# Substitutions in a minibinder against a bacterial cupin

The starting design was an 85-residue helical minibinder directed at a bacterial cupin type-2 domain-containing protein. All structures and binding outcomes described here came from computation, not measurement.

Target sequence: MTNEAWVMREKDAEVIERPALRLLADGEHTGGLLGANRLSLRPGEPGTKPHYHRKSAEAFYVLDGALRMLVGAETITVERGGYVVIPSGVRHAFAAPPEIAADVLITLAPGVDRFGYFRVLPEILRGNVAPEEVERLHERYDVHFVDAPEWDSPQPAP

Starting binder sequence: MSERRLFVELGYILREAQRLARELGRPLPFSPEQRAILEAILRARGYSERSARRRVERFERMAPRRQARALQRLWFSVALEYIIS

Predicted structure:
Amino acid sequence: MTNEAWVMREKDAEVIERPALRLLADGEHTGGLLGANRLSLRPGEPGTKPHYHRKSAEAFYVLDGALRMLVGAETITVERGGYVVIPSGVRHAFAAPPEIAADVLITLAPGVDRFGYFRVLPEILRGNVAPEEVERLHERYDVHFVDAPEWDSPQPAP
Amino acid sequence: MSERRLFVELGYILREAQRLARELGRPLPFSPEQRAILEAILRARGYSERSARRRVERFERMAPRRQARALQRLWFSVALEYIIS
């Protein structure tokens, strides 16, 4: 474990354009204690389908706009300044509301090294990564998708 | 079939369509199973049963490069929901 603070200024953070992520701290930077990234969603843009983590709690701090979330069996909307901690094992999903953008600080504790995963996302989205490799990545990064019929998926544009 | 399995199967459909377009200059003719998978994905995304069927029929008749791009756009929209946690 390092005895030095990890400092990341926003202007220096690596940017993934889609999904719009700013990479702030990886597990290795914090001795595995936490990781953190900033996510920006356009109005109505999906975040992630219902899932849970076995190892980590996940915290959401809404920096601007609002975030629509599934938490367990309940759907909530959390506005700017709101803070939500999802314990390990608890089903959750999120998206930007239909008419409001979401700008969110997302933290995992304990942290999992995720920068390598985020860097491969553009290739996954292009369809250049085999589906079985995508499945291995989800398993490796402790993301376990579940059905939640009460959660609506965003509609495609006309 | 679960939504996760549909996502995986869409990936295989896309890769085959890309391969045929690149290697043979031909579109992928959808098998009955592939058609059902694509219709289920579109219905999960809000299309009616009839609209989903019509859109899959349209995909099937596209020129190879256009078909691969249309499938890639569908893949992108689905995959985006499975890659952030």
């Amino acid at each position: 474990m390092t005895n030095e603070a990890w400092v990341m200024r926003e202007k220096d953070a690596e940017v993934i354009e889609r999904p719009a992520l700013r990479l702030l701290a990886d597990g290795e930077h914090t001795g595995g204690l936490l990781g953190a990234n900033r996510l920006s969603l356009r109005p109505g843009e999906p975040g992630t389908k219902p899932h849970y983590h076995r190892k980590s709690a996940e915290a959401f701090y809404v920096l601007d706009g609002a975030l629509r979330m599934l938490v367990g069996a309940e759907t909530i909307t959390v506005e700017r300044g709101g803070y939500v901690v999802i314990p390990s094992g608890v089903r959750h999903a999120f998206a930007a509301p239909p008419e409001i953008a979401a700008d969110v600080l997302i933290t995992l504790a304990p942290g999992v090294d995720r920068f390598g995963y985020f860097r491969v996302l553009p290739e996954i989205l292009r369809g250049n990564v085999a589906p079985e490799e995508v499945e291995r990545l989800h398993e490796r990064y402790d993301v376990h998708f579940v059905d939640a019929p009460e959660w609506d998926s965003p509609q495609p544009a006309p | 079939m679960s939504e996760r399995r549909l996502f995986v199967e869409l990936g295989y459909i896309l890769r085959e369509a890309q391969r045929l377009a690149r290697e043979l200059g031909r579109p992928l003719p959808f098998s009955p199973e592939q058609r059902a998978i694509l219709e289920a994905i579109l219905r999960a995304r809000g299309y009616s049963e009839r609209s989903a069927r019509r859109r899959v029929e349209r995909f099937e008749r596209m020129a190879p490069r256009r078909q691969a791009r249309a499938l890639q756009r569908l893949w992108f929209s689905v995959a985006l929901e499975y890659i952030i946690s």

The binder's first helix lay along the target's helical stretch from P131 to H138. Its fourth helix rested against target R18, K49 and I124 to G127, and its C-terminal tail reached toward P19, L39 and Y117. The second helix touched P156, near the target's own C-terminus. Each variant was made from the best design so far, called the working design, and compared with it.

## R45→I

Binder R45, in the second helix, packed against target P156. With isoleucine there, predicted binding went down. The variant could not be placed confidently on the target. Exchanging a long, charged side chain for a branched hydrocarbon may have suited this site poorly, although the proline contact alone did not explain the loss.

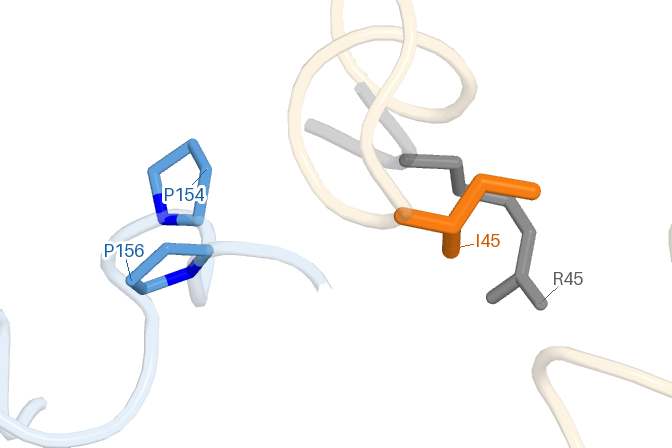
R45→I near target P154 and P156, with the old side chain in gray, the new one in orange and target residues in blue. The close-ups each come from a single predicted structure, whose polar contacts are dashed; only those that persist from model to model count as bonds in the text.

## Y82→L

Binder Y82, in the fourth helix, packed against target K49 and F145, while its backbone hydrogen-bonded to H138. With leucine in its place, affinity was expected to fall. No reliable pose emerged. Leucine may have been a poor substitute for a flat ring lying against a lysine chain and a phenylalanine.

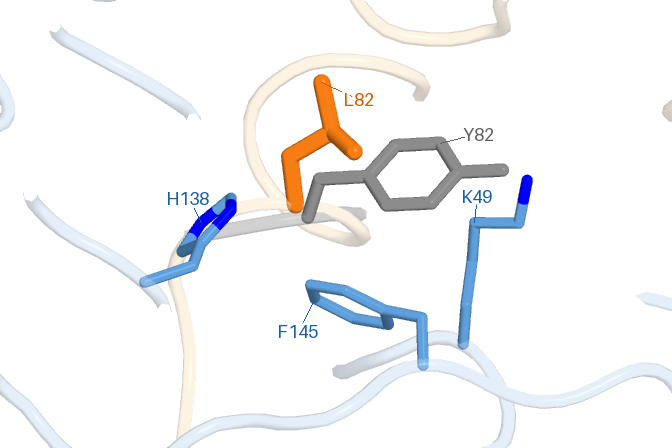
Y82→L with target K49, H138 and F145.

## R45→K

Lysine was also tried in place of binder R45, the residue resting on target P156. The computed verdict was that the substitution was inconsequential, and it was not kept. Lysine only grazed target P154 and Q155. Elsewhere, binder S85 gained a hydrogen bond to target H51, while binder Q72 and W75 lost contacts with R126 and L125, respectively. Set beside isoleucine, this suggested that a flexible, positive side chain mattered more than the proline contact.

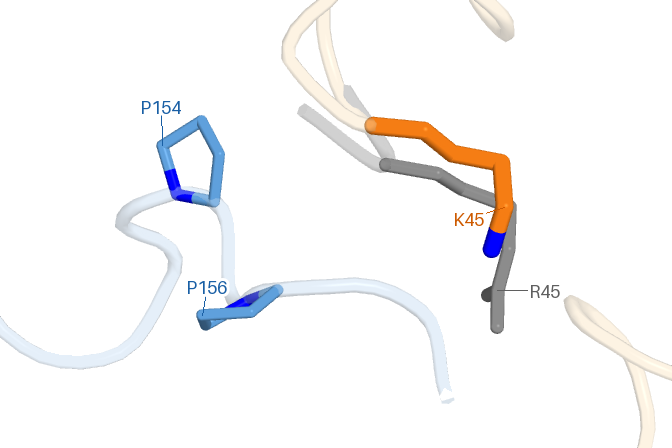
R45→K near target P154 and P156.

## L80→V

Binder L80, in the fourth helix, packed against target R18, P19 and L125. The valine variant was predicted to bind on a par with the working design and was set aside. Valine retained only the contact with L125, so a smaller hydrophobic group apparently sufficed.

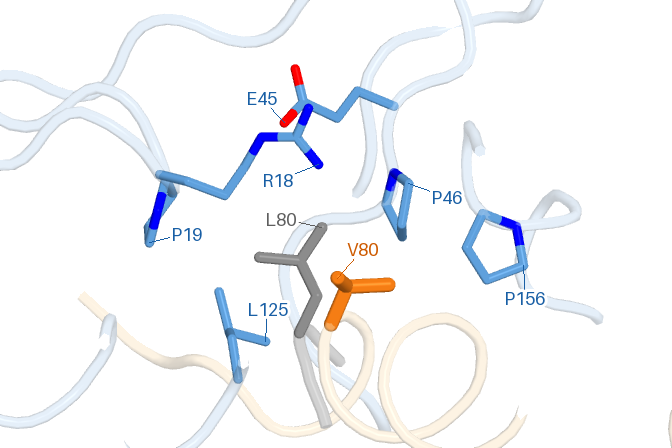
L80→V with nearby target residues including R18, P19 and L125.

## E3→L

Binder E3, early in the first helix, formed a salt bridge with target K49 but also lay near the like charge of D147. Leucine weakened predicted binding. The placement of the binder became uncertain, suggesting that the attraction to K49 was worth more than any relief from repulsion by D147.

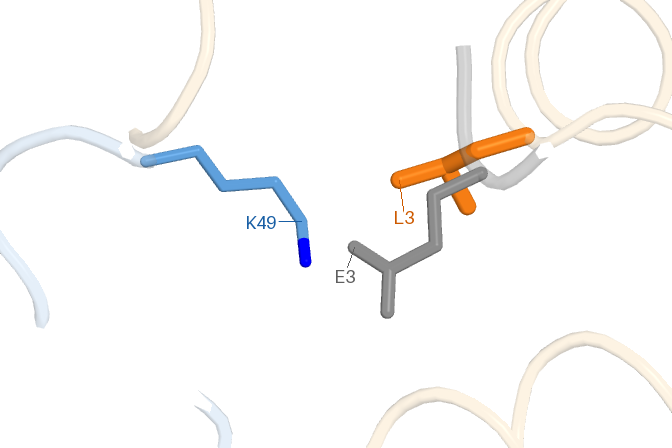
E3→L beside target K49.

## Y12→R

Binder Y12, in the first helix, packed on target P131 and hydrogen-bonded to E132. With arginine there, the modelled grip on the target loosened. No dependable arrangement of the complex was found. Arginine could in principle pair with E132, but that possibility apparently did not make up for losing the tyrosine.

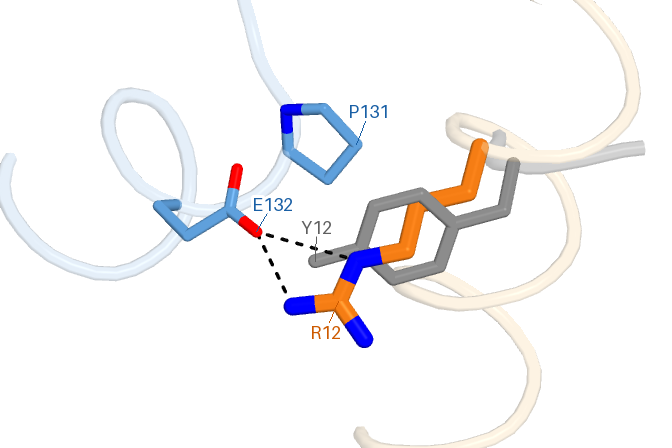
Y12→R beside target P131 and E132.

## L80→D

Aspartate replaced binder L80, which lay against target R18, P19 and L125. Predicted binding went down, and the variant had no well-defined pose. A short carboxylate is costly to strip of water, and it probably sat badly against proline and leucine, even with an arginine nearby.

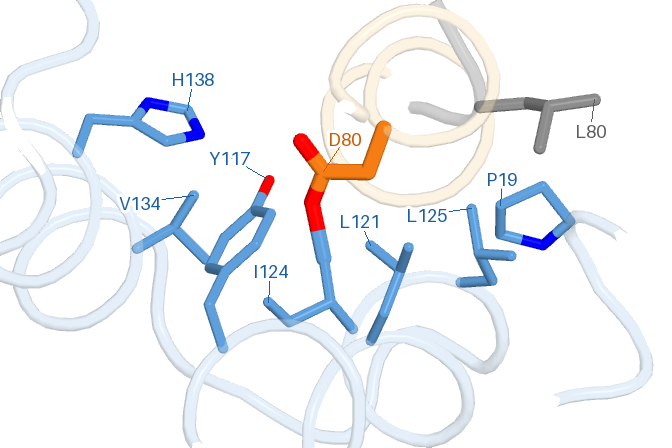
L80→D with surrounding target residues including P19, L121, I124 and L125.

## L80→E

Glutamate, one carbon longer than aspartate, was tested at the same contact with target R18, P19 and L125. Should the binder carry it, affinity was expected to fall. Again the complex could not be modelled with confidence. Since valine was tolerated and neither acid was, position 80 appeared to need hydrophobic character more than a particular size.

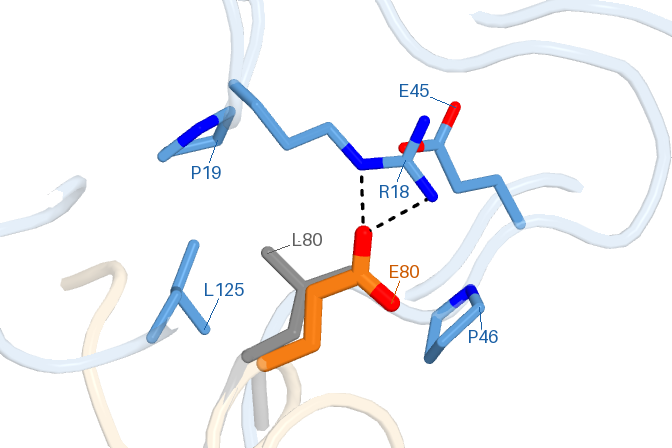
L80→E with nearby target residues including R18, P19 and L125.

## Y82→F

Phenylalanine removed only the hydroxyl from binder Y82, whose side chain packed on target K49 and F145. The computed verdict was detrimental, and no trustworthy pose was obtained. Together with the leucine result, this suggested that a ring alone was not enough. The contacts did not show why, since the hydrogen bond to target H138 came from the backbone.

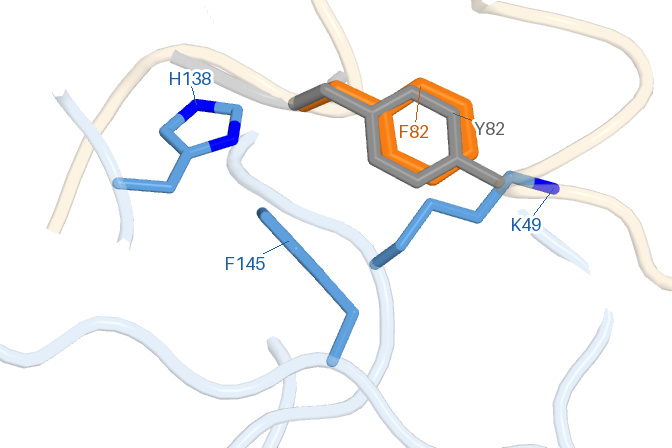
Y82→F with target K49, H138 and F145.

## Y12→K

Lysine replaced binder Y12 opposite target P131 and E132. This variant was expected to bind more weakly than the working design, and its position on the target was unresolved. As with arginine, a positive charge seemed unable to replace a ring packed against proline.

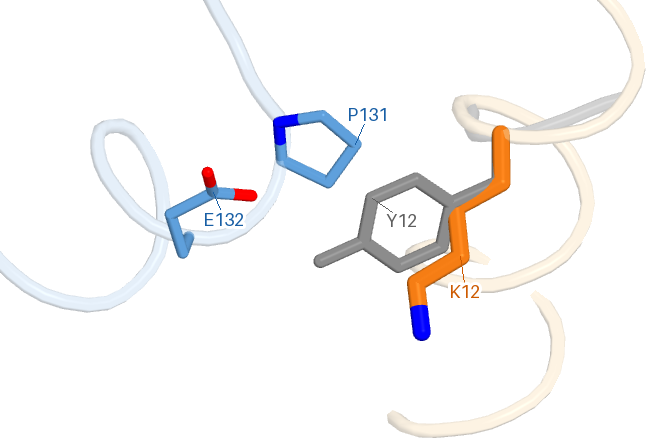
Y12→K laid onto the earlier design's pose, beside target P131 and E132.

## Y12→W

Tryptophan put a larger ring in place of binder Y12, the partner of target P131 and E132. It weakened predicted binding and left no convincing pose. Aromatic character alone was therefore probably insufficient. All three replacements were consistent with a site that fitted tyrosine's particular combination of ring size and hydroxyl position.

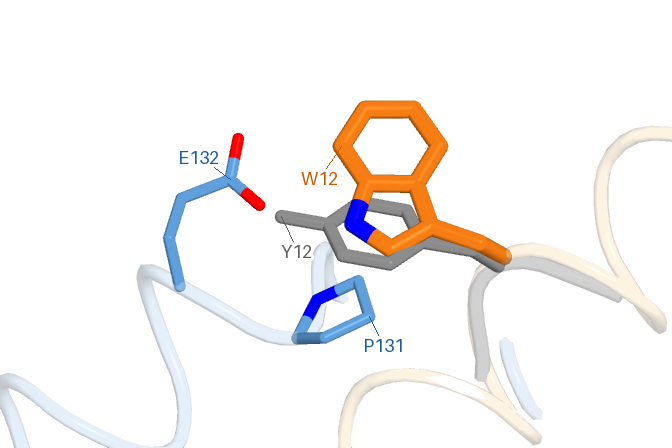
Y12→W laid onto the earlier design's pose, beside target P131 and E132.

## E81→I

Binder E81, in the fourth helix, packed against target P46 and K49, and joined K49 through both a salt bridge and a hydrogen bond between backbones. With isoleucine, the predicted grip loosened. The binder could not be positioned reliably. As at position 3, removing an acidic partner of K49 was a likely cause, though branching near the backbone may also have contributed.

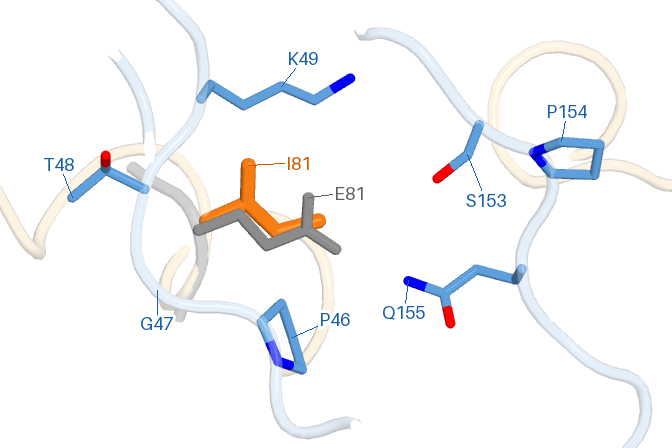
E81→I with nearby target residues including P46, G47, T48 and K49.

## R4→Y

Binder R4, in the first helix, hydrogen-bonded to target H138. With tyrosine there, predicted binding went up by a large margin. Y4 still hydrogen-bonded to H138 and now packed against E135, H138 and F145. Its ring probably supplied a broad, rigid contact surface while preserving the polar interaction.

The rest of the helix also engaged differently. Binder R5 and R15 formed salt bridges with target E135 and E132, respectively, and the backbone of binder E3 bonded to D147. Binder R15 left target A130, and binder W75 lost its contacts with L125. This variant became the working design.

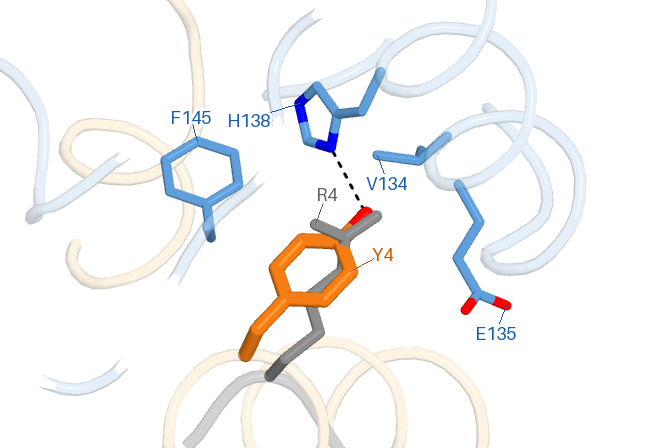
R4→Y with target V134, E135, H138 and F145.

## W75→L

In the new working design, binder W75 of the fourth helix packed on target G127 and hydrogen-bonded to the backbone of I124. With leucine, affinity was expected to fall steeply. Leucine, which lacks the indole NH, made no such bond and scarcely reached G127. Binder A79 gained packing on target L125, but binder Y4 lost its packing on E135, and the tail's contacts shifted. The indole probably helped hold the whole binder in register.

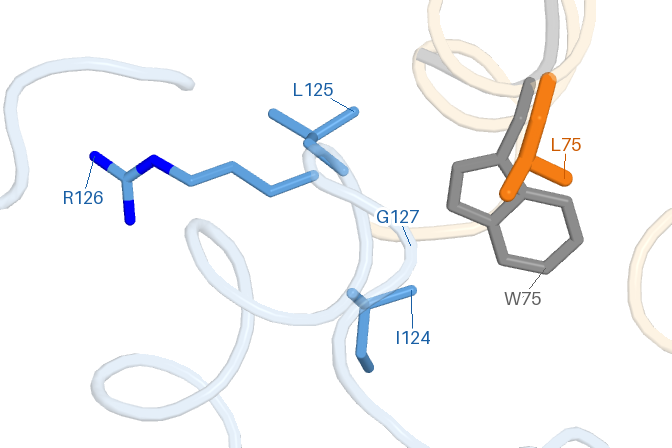
W75→L with target I124, L125, R126 and G127.

## I83→A

Binder I83, in the tail, packed on target P19, L121 and L125, with a backbone hydrogen bond to T48. Computation judged the change to alanine inconsequential, and isoleucine was retained. Alanine still touched P19 and L121, and its backbone bonded to target Y117 instead. Neighboring binder I84 moved from target R114 and Y117 to P19 and L39. The tail seemed flexible enough to compensate for the smaller side chain.

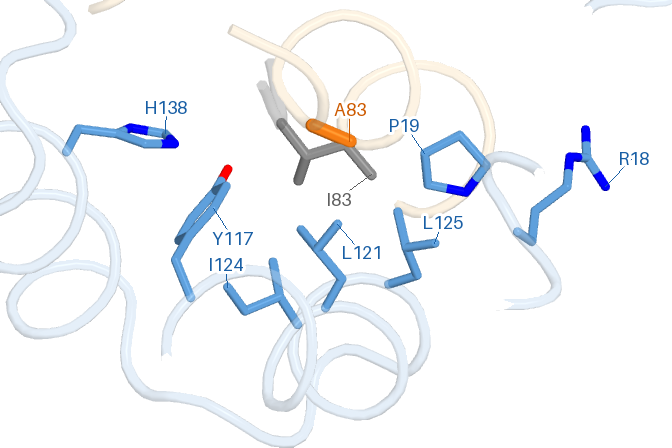
I83→A with surrounding target residues including P19, Y117, L121 and L125.

## Q72→F

Binder Q72, in the fourth helix, packed on target R126 and hydrogen-bonded to its backbone. The phenylalanine variant was predicted to bind far more weakly than the working design. The ring still packed on R126 but could not form the hydrogen bond. Binder W75 also lost its bond to target I124, though it now packed there, and the tail shifted. Like W75→L, this suggested that the target backbone here needed hydrogen-bonding partners, which packing could not replace.

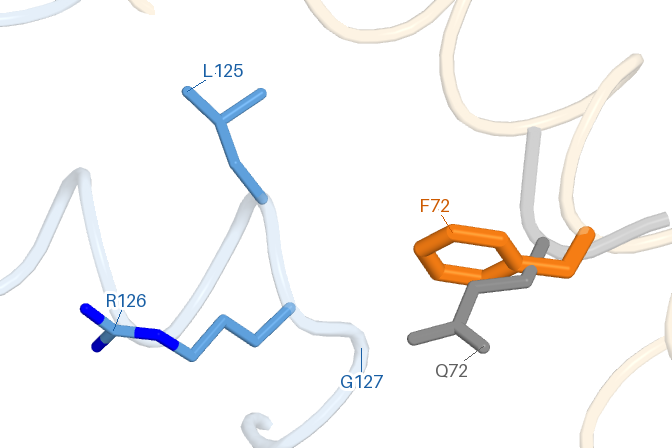
Q72→F with target L125, R126 and G127.

## A44→L

Binder A44, in the second helix, hydrogen-bonded through its backbone to target S153. Leucine had essentially no effect on predicted binding and was not adopted. It made no persistent target contact, while binder Q72 gained a bond to the backbone of target L125. This edge of the interface probably contributed little.

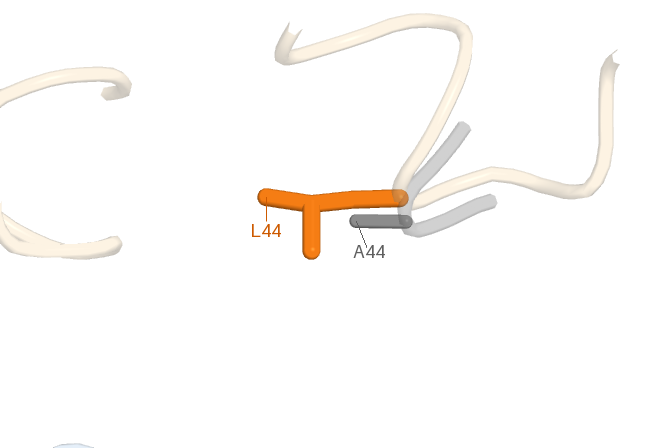
A44→L, with no target residue close enough to be drawn.

## S85→F

Binder S85, the C-terminal residue, packed against target L39 in the working design. With phenylalanine there, the modelled grip tightened. The ring packed among target P19, L21, L39, F94, I106 and F118, and the residue's backbone hydrogen-bonded to R114. Binder I84 exchanged packing on R114 for packing on H138 and Y141, and binder R15 settled against target P131. Phenylalanine probably filled a hydrophobic pocket that serine had left largely empty. The substitution was kept.

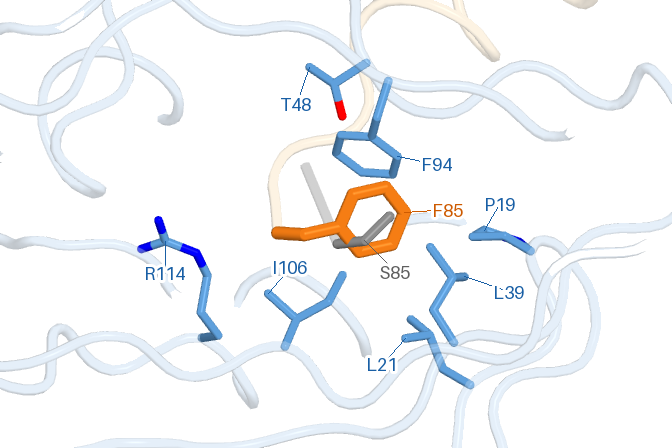
S85→F with target residues including P19, L21, L39, F94, I106 and R114.

## The final design

The best design combined R4→Y and S85→F. It was predicted to bind far better than the starting design, and its interface was modelled with confidence.

Final binder sequence: MSEYRLFVELGYILREAQRLARELGRPLPFSPEQRAILEAILRARGYSERSARRRVERFERMAPRRQARALQRLWFSVALEYIIF

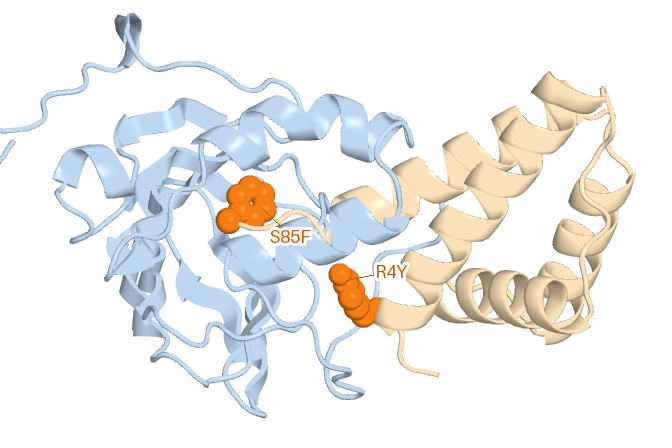
The final complex, with the target in pale blue, the binder in pale orange and the side chains that differ from the start as orange spheres.

## What the target wanted from a binder

The predictions favored aromatic side chains at two sites: tyrosine at binder position 4, against target E135, H138 and F145, and phenylalanine at 85, in the hydrophobic pocket around target L39, F94 and I106. They also favored keeping tyrosine itself at binder positions 12 and 82, where even other aromatics fared worse.

Polar contacts appeared equally important. The predictions favored glutamates at binder positions 3 and 81 to pair with target K49, and glutamine at 72 and tryptophan at 75 to bond with the backbone of target R126 and I124. Binder position 80 accepted leucine or valine, and 45 accepted arginine or lysine, while 44 and 83 tolerated the changes in size that were tried.

The substitutions to avoid, on these predictions, were acids at position 80, isoleucine at 45, and purely hydrophobic replacements for the side chains that paired with target K49 or bonded to the target's backbone.